Researcher: A tyrosine at the end of a helix marks this site on a bacterial nucleotidyl transferase of the AbiEii/AbiGii toxin family. The binder is a nanobody, numbered sequentially along its chain.

Target: MTLNYSKHKAILLQMLKDIYSDPVLAINLGFKGGTAAMLFYDLNRNSVDLDFDLLDGTKGSEVFEKLQKITANYGKVTESRIKRFNLFNVISYATGEPKIKVEVNRRNFGSRYEMKTIFGISMLVMVPEDMFAHKLMAKFVKL

Starting nanobody: EVQLVESGGGLVQAGGSLRLSCVASGIIIKNRLMAWYRQPPGNERDWVATIVKRLILYADSVKGRFTVSRDNAKNTLYLQMNSLEPEDTATYYCWDGRTDIWGQGTLVTVSS

Folding the sequences together gives this model.
Amino acid sequence: MTLNYSKHKAILLQMLKDIYSDPVLAINLGFKGGTAAMLFYDLNRNSVDLDFDLLDGTKGSEVFEKLQKITANYGKVTESRIKRFNLFNVISYATGEPKIKVEVNRRNFGSRYEMKTIFGISMLVMVPEDMFAHKLMAKFVKL
Amino acid sequence: EVQLVESGGGLVQAGGSLRLSCVASGIIIKNRLMAWYRQPPGNERDWVATIVKRLILYADSVKGRFTVSRDNAKNTLYLQMNSLEPEDTATYYCWDGRTDIWGQGTLVTVSS
Repeated sequence: MTLNYSKHKAILLQMLKDIYSDPVLAINLGFKGGTAAMLFYDLNRNSVDLDFDLLDGTKGSEVFEKLQKITANYGKVTESRIKRFNLFNVISYATGEPKIKVEVNRRNFGSRYEMKTIFGISMLVMVPEDMFAHKLMAKFVKL
Repeated sequence: EVQLVESGGGLVQAGGSLRLSCVASGIIIKNRLMAWYRQPPGNERDWVATIVKRLILYADSVKGRFTVSRDNAKNTLYLQMNSLEPEDTATYYCWDGRTDIWGQGTLVTVSS
């Protein structure tokens, strides 16, 4: 049913608003991945998660703690991890709906970001050329 | 320790109005994702509305007729139901997303 997807998208947008309203998160997170492609680059995707790059490697713990607090407003936190190369929080906002994973990549690949605005919120968003390059790399790397 | 208590259900004629209340204890409801669900007799529980911060989302079947609000001072979530139809007959439940706790429900019966 398309209603469930519309609810999911509205929740993602509200979470993005909270994230980019925080001054520390706003300058330290580059928005990327399927949801960024869907929202900013007119790509037809069924994206359910929020993906970011950490722009200052020294800020991992602070970013993690702030994201934990934000995600806790949106439902039950089913997983919360800080790892060497990523950090993430997983939340469930409704039984039977897809969970939302809010993930931050801690590796630096030299990606480029540009300031974009949606719904009155300014965000650093990965340029589409780099998003395409990362998608191709994922397809060719088989482990 | 966390409790949600719904009230305000009852019998009402089609076209009428009711306001449901969900009083929370053991949590502070401000900014939290909470929802109203309903279970028609003999059917599964259906989503009615969700609130998180200032965002409010409604099922298509209730849009324009139902309104969710939150009174932080009373720690209470409301569901204002207008233009009630017999198909709105159900037990209505309040739900807190963070704790996954449900209220006991309050029965709404809408007669023709």

How do they meet?

Modeller: The structures and outcomes are all predictions, with no measured affinities behind them. That tyrosine, the target's Tyr74, lies against the binder's Leu33 and Val52. CDR2 also covers the target helix carrying Lys7 to Asp18, while CDR3 reaches Ala72, Lys76 and Tyr93.

Researcher: What does changing the binder's arginine 98 to asparagine do?

Modeller: It gives a large predicted loss. This CDR3 arginine rests against the target's Ala72, and with asparagine no reliable binding arrangement emerges. The shorter, uncharged side chain may be unable to stand in for it.

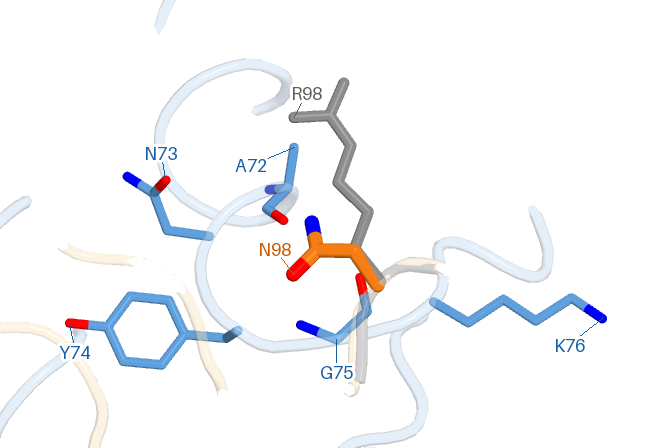
Arginine 98 (gray) to asparagine (orange), overlaid on the parent pose, with target residues Ala72 to Lys76 in blue. Here and below, any dashes link polar atoms that lie close in one sampled model; only those that persist from model to model count as bonds in the text.

Researcher: And leucine 57 to proline, in CDR2?

Modeller: That ranks far worse. Leucine sits against the target's Lys7 and Ala10, whereas the proline variant cannot be placed with confidence. Proline has less reach and constrains the backbone, either of which could spoil the fit.

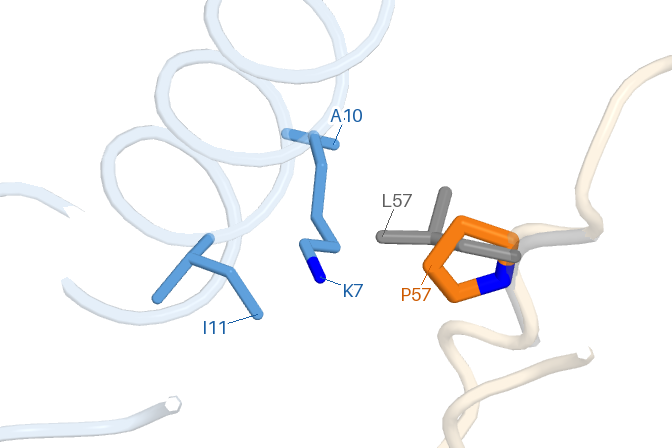
Leucine 57 to proline, overlaid on the parent pose beside target Lys7, Ala10 and Ile11.

Researcher: What about lysine 53 to arginine, in the same loop?

Modeller: The modelled interaction gets stronger, and this becomes the parent sequence, the one later trials build on and are compared with. Arginine keeps lysine's salt bridge to the target's Asp18 and adds contact with Gln14. Its broad, flat tip probably covers more of the helix while supplying the same charge.

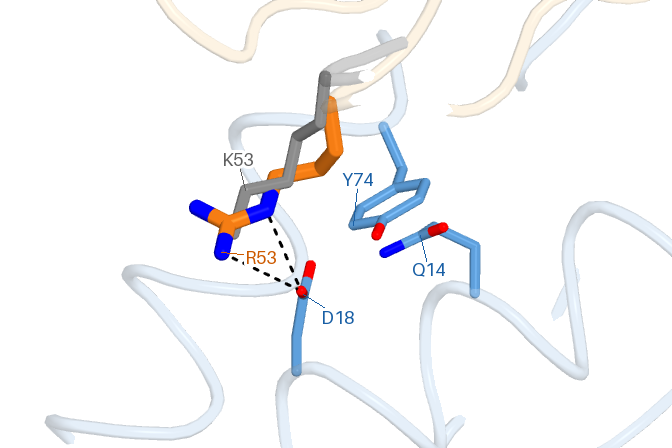
Lysine 53 to arginine, with target Gln14, Asp18 and Tyr74.

Researcher: How does arginine 98 to aspartate fare?

Modeller: It is predicted to be highly damaging. The arginine's contact with the target's Ala72 gives way to an uncertain pose. Like asparagine, aspartate is short and lacks positive charge, so either length or charge could matter.

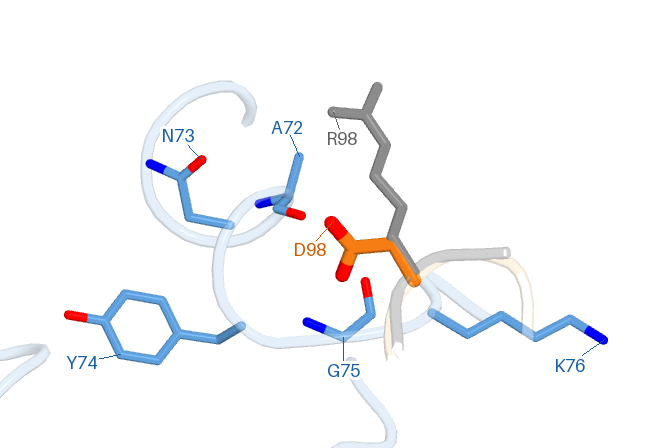
Arginine 98 to aspartate, overlaid on the parent pose near target Ala72 to Lys76.

Researcher: Suppose we change arginine 53 to proline.

Modeller: The predicted loss is large, and no convincing complex forms. Proline can neither pair with the target's Asp18 nor stretch toward Gln14 as arginine does, and it may distort CDR2.

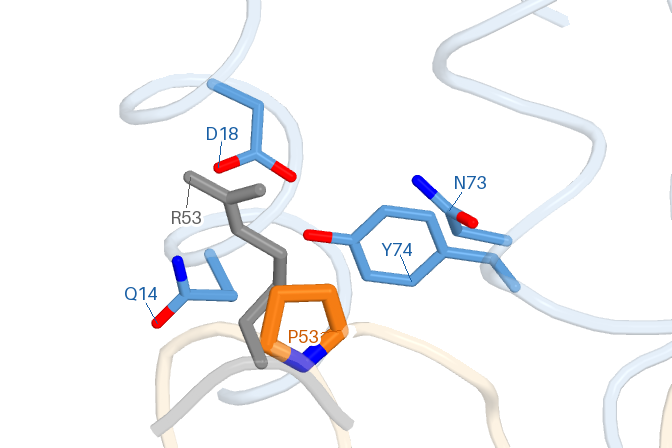
Arginine 53 to proline, overlaid on the parent pose with target Gln14, Asp18, Asn73 and Tyr74.

Researcher: And its neighbour, arginine 54 to tyrosine?

Modeller: That is predicted to be neutral, so the parent sequence stays. This arginine lies near the target's Lys17, another positive charge. Tyrosine removes that pairing but only grazes Gln14, apparently offering little overall.

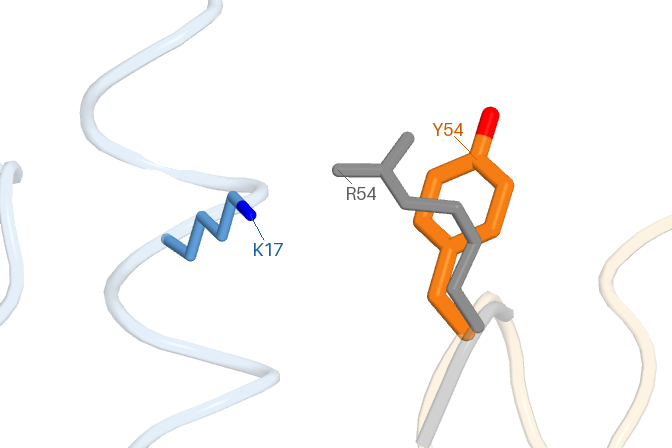
Arginine 54 to tyrosine, near target Lys17.

Researcher: In CDR1, what comes of arginine 32 to lysine?

Modeller: It ranks worse. Arginine only brushes the target's Asn73, while lysine settles against it and makes a hydrogen bond. However, the binder's Arg98 loses its contact with Ala72, which may offset the local gain.

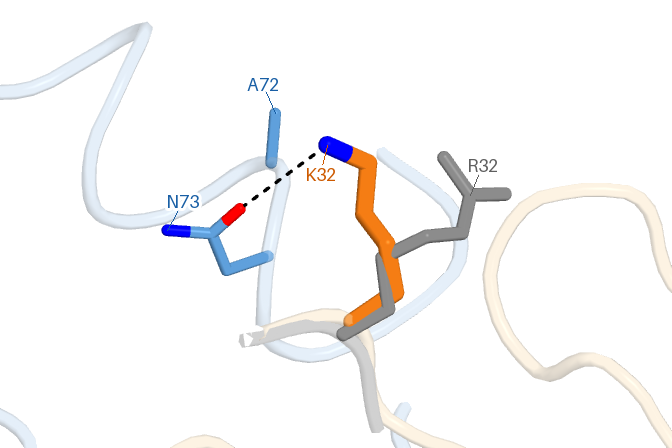
Arginine 32 to lysine, with target Ala72 and Asn73.

Researcher: What happens with leucine 55 to phenylalanine?

Modeller: The modelled interaction gets much weaker. This CDR2 leucine nestles among the target's Ala10, Ile11 and Gln14, and the variant finds no dependable pose. Both side chains are hydrophobic, so the ring's size or shape is the likely difficulty.

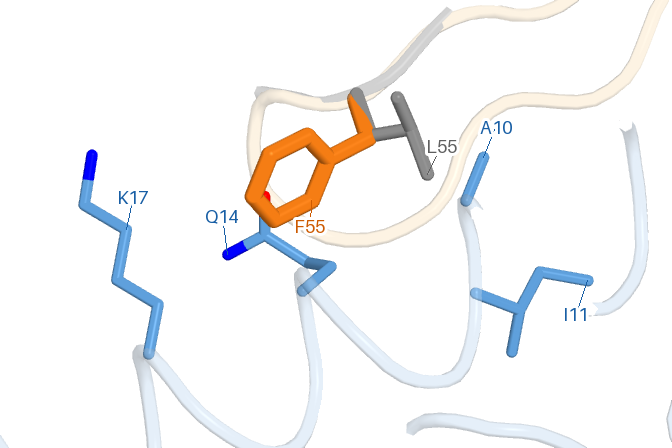
Leucine 55 to phenylalanine, overlaid on the parent pose with target Ala10, Ile11, Gln14 and Lys17.

Researcher: How about leucine 57 to aspartate?

Modeller: It is predicted to be strongly deleterious, leaving the binder's placement unresolved. A negative charge might seem to suit the target's Lys7, but leucine's contacts with Lys7 and Ala10 probably depend on nonpolar surface, which lysine's long stem also offers.

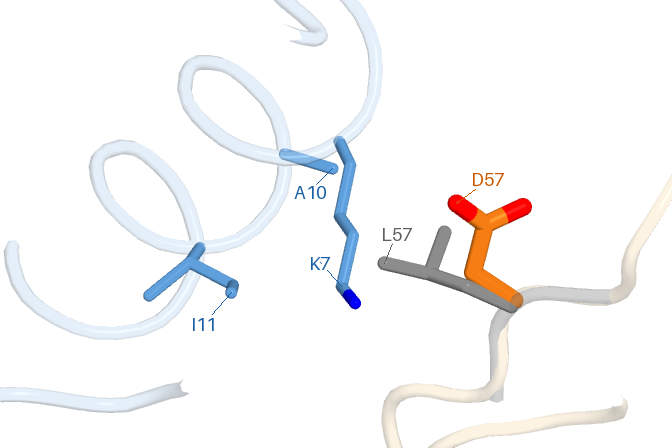
Leucine 57 to aspartate, overlaid on the parent pose beside target Lys7, Ala10 and Ile11.

Researcher: And leucine 33 to phenylalanine, in CDR1?

Modeller: That brings a large predicted loss, with no trustworthy pose. Leucine fits against the target's Tyr74 and Tyr93 while its backbone hydrogen-bonds to that of Asn73. A bulkier ring could crowd the tyrosines and push the backbones apart.

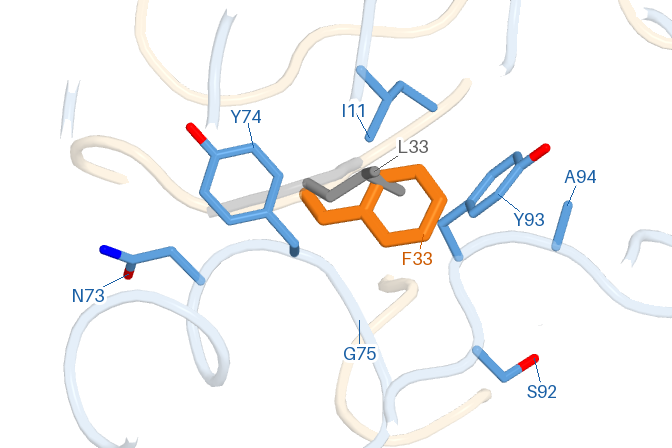
Leucine 33 to phenylalanine, overlaid on the parent pose with target residues including Asn73, Tyr74 and Tyr93.

Researcher: What does aspartate 100 to glutamate do in CDR3?

Modeller: It is predicted to be beneficial and joins Arg53 in the parent sequence. Aspartate has no consistent contact with the target, but glutamate lies against Lys76 and forms a salt bridge with it. One extra methylene seems to bring the charge within reach.

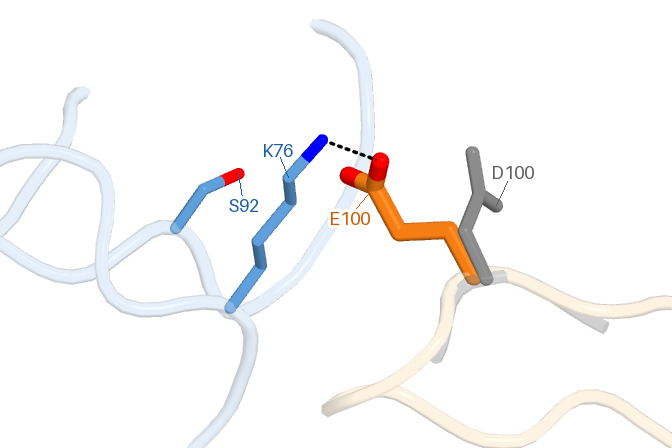
Aspartate 100 to glutamate, with target Lys76 and Ser92.

Researcher: With Glu100 in place, how does arginine 32 to lysine fare?

Modeller: It ranks far worse. Lysine again replaces a glancing contact with a hydrogen bond to the target's Asn73. The contacts don't explain the drop, but both trials show that an added hydrogen bond need not improve the prediction.

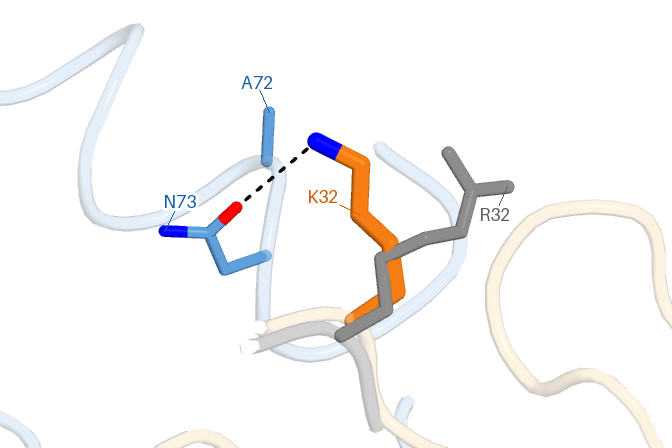
Arginine 32 to lysine, beside target Ala72 and Asn73.

Researcher: And arginine 54 to aspartate?

Modeller: That gives a predicted gain and enters the parent sequence. Arginine now has no lasting target contact, and aspartate only skims the target's Gln14 and Lys17, without a salt bridge. Since uncharged tyrosine was neutral on an earlier parent, the benefit may come from placing negative charge near Lys17.

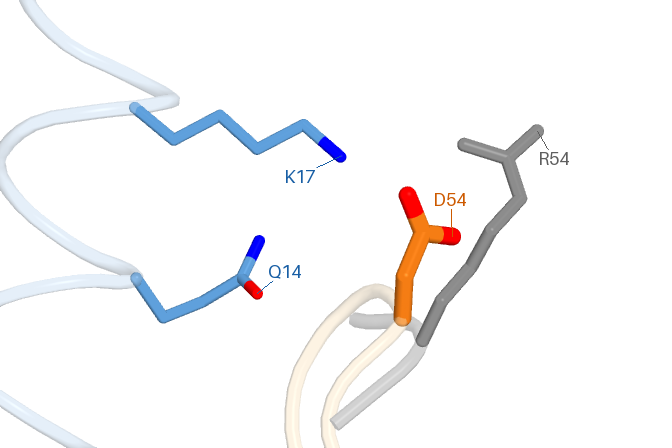
Arginine 54 to aspartate, with target Gln14 and Lys17.

Researcher: What about valine 52 to alanine, in CDR2?

Modeller: The modelled interaction gets far weaker. Valine presses against the target's Tyr74, and with alanine the pose becomes doubtful. Removing two methyl groups probably leaves a gap beside the ring.

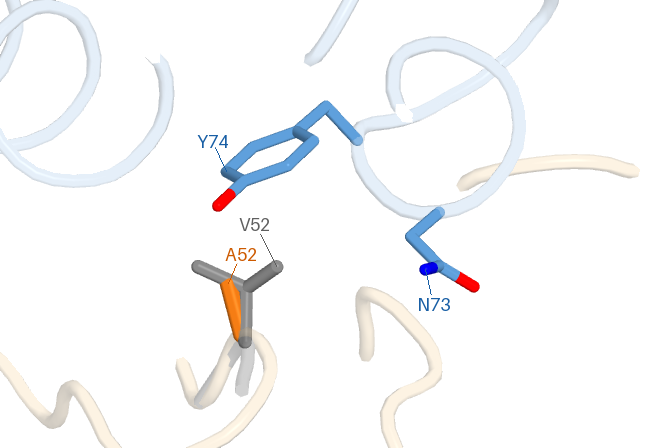
Valine 52 to alanine, overlaid on the parent pose with target Asn73 and Tyr74.

Researcher: And leucine 57 to tryptophan?

Modeller: It is predicted to be very damaging. Tryptophan keeps the target's Lys7 and trades Ala10 for Ile11. Elsewhere, the binder's Trp47 loses Lys7, Leu55 loses Ile11, and Trp95 loses Tyr93, suggesting that the large ring displaces its neighbours.

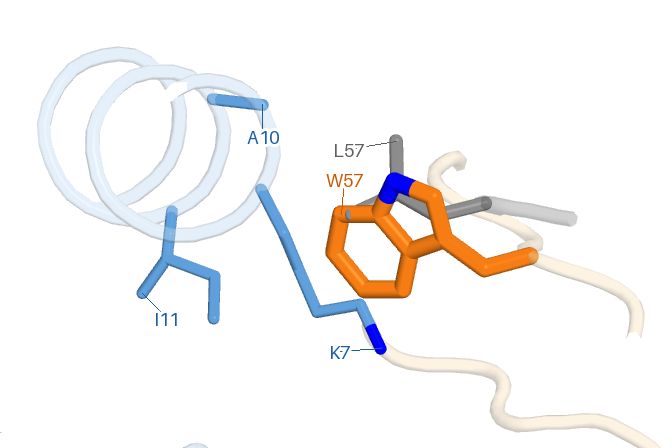
Leucine 57 to tryptophan, with target Lys7, Ala10 and Ile11.

Researcher: Which design comes out best overall?

Modeller: The one combining lysine 53 to arginine, arginine 54 to aspartate and aspartate 100 to glutamate. It ranks far better than the start, with a confidently predicted interface.

Final nanobody: EVQLVESGGGLVQAGGSLRLSCVASGIIIKNRLMAWYRQPPGNERDWVATIVRDLILYADSVKGRFTVSRDNAKNTLYLQMNSLEPEDTATYYCWDGRTEIWGQGTLVTVSS

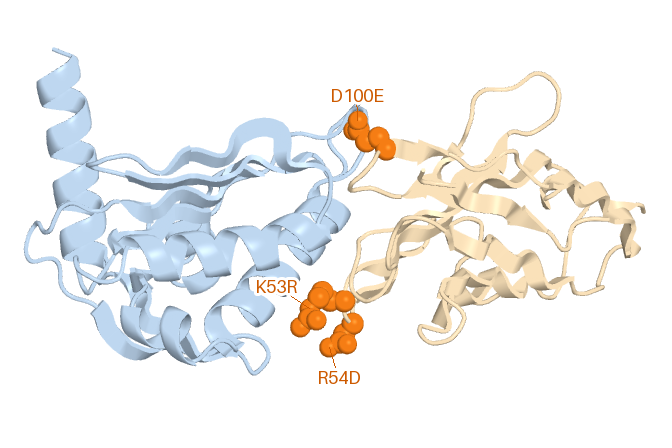
The whole final complex, target pale blue and binder pale orange, with the changed side chains as orange spheres.

Researcher: So what does this target want from a binder?

Modeller: The predictions favor closely fitted aliphatic side chains: the binder's Leu33 and Val52 at the target's Tyr74, and Leu55 and Leu57 along its helix. Trp47 and Trp95, never varied, cover the target's Lys7 and Tyr93, while the binder's residues 33 and 97 make backbone hydrogen bonds to Asn73 and Lys76.

Around these, they favor complementary charges: Arg53 for the target's Asp18, Glu100 for its Lys76, and Asp54 near its Lys17. They also favor keeping the binder's Arg32 and Arg98, although neither is a clear contact in the final complex. They weigh against larger rings at 33, 55 or 57, alanine at 52, proline at 53 or 57, and aspartate at 57.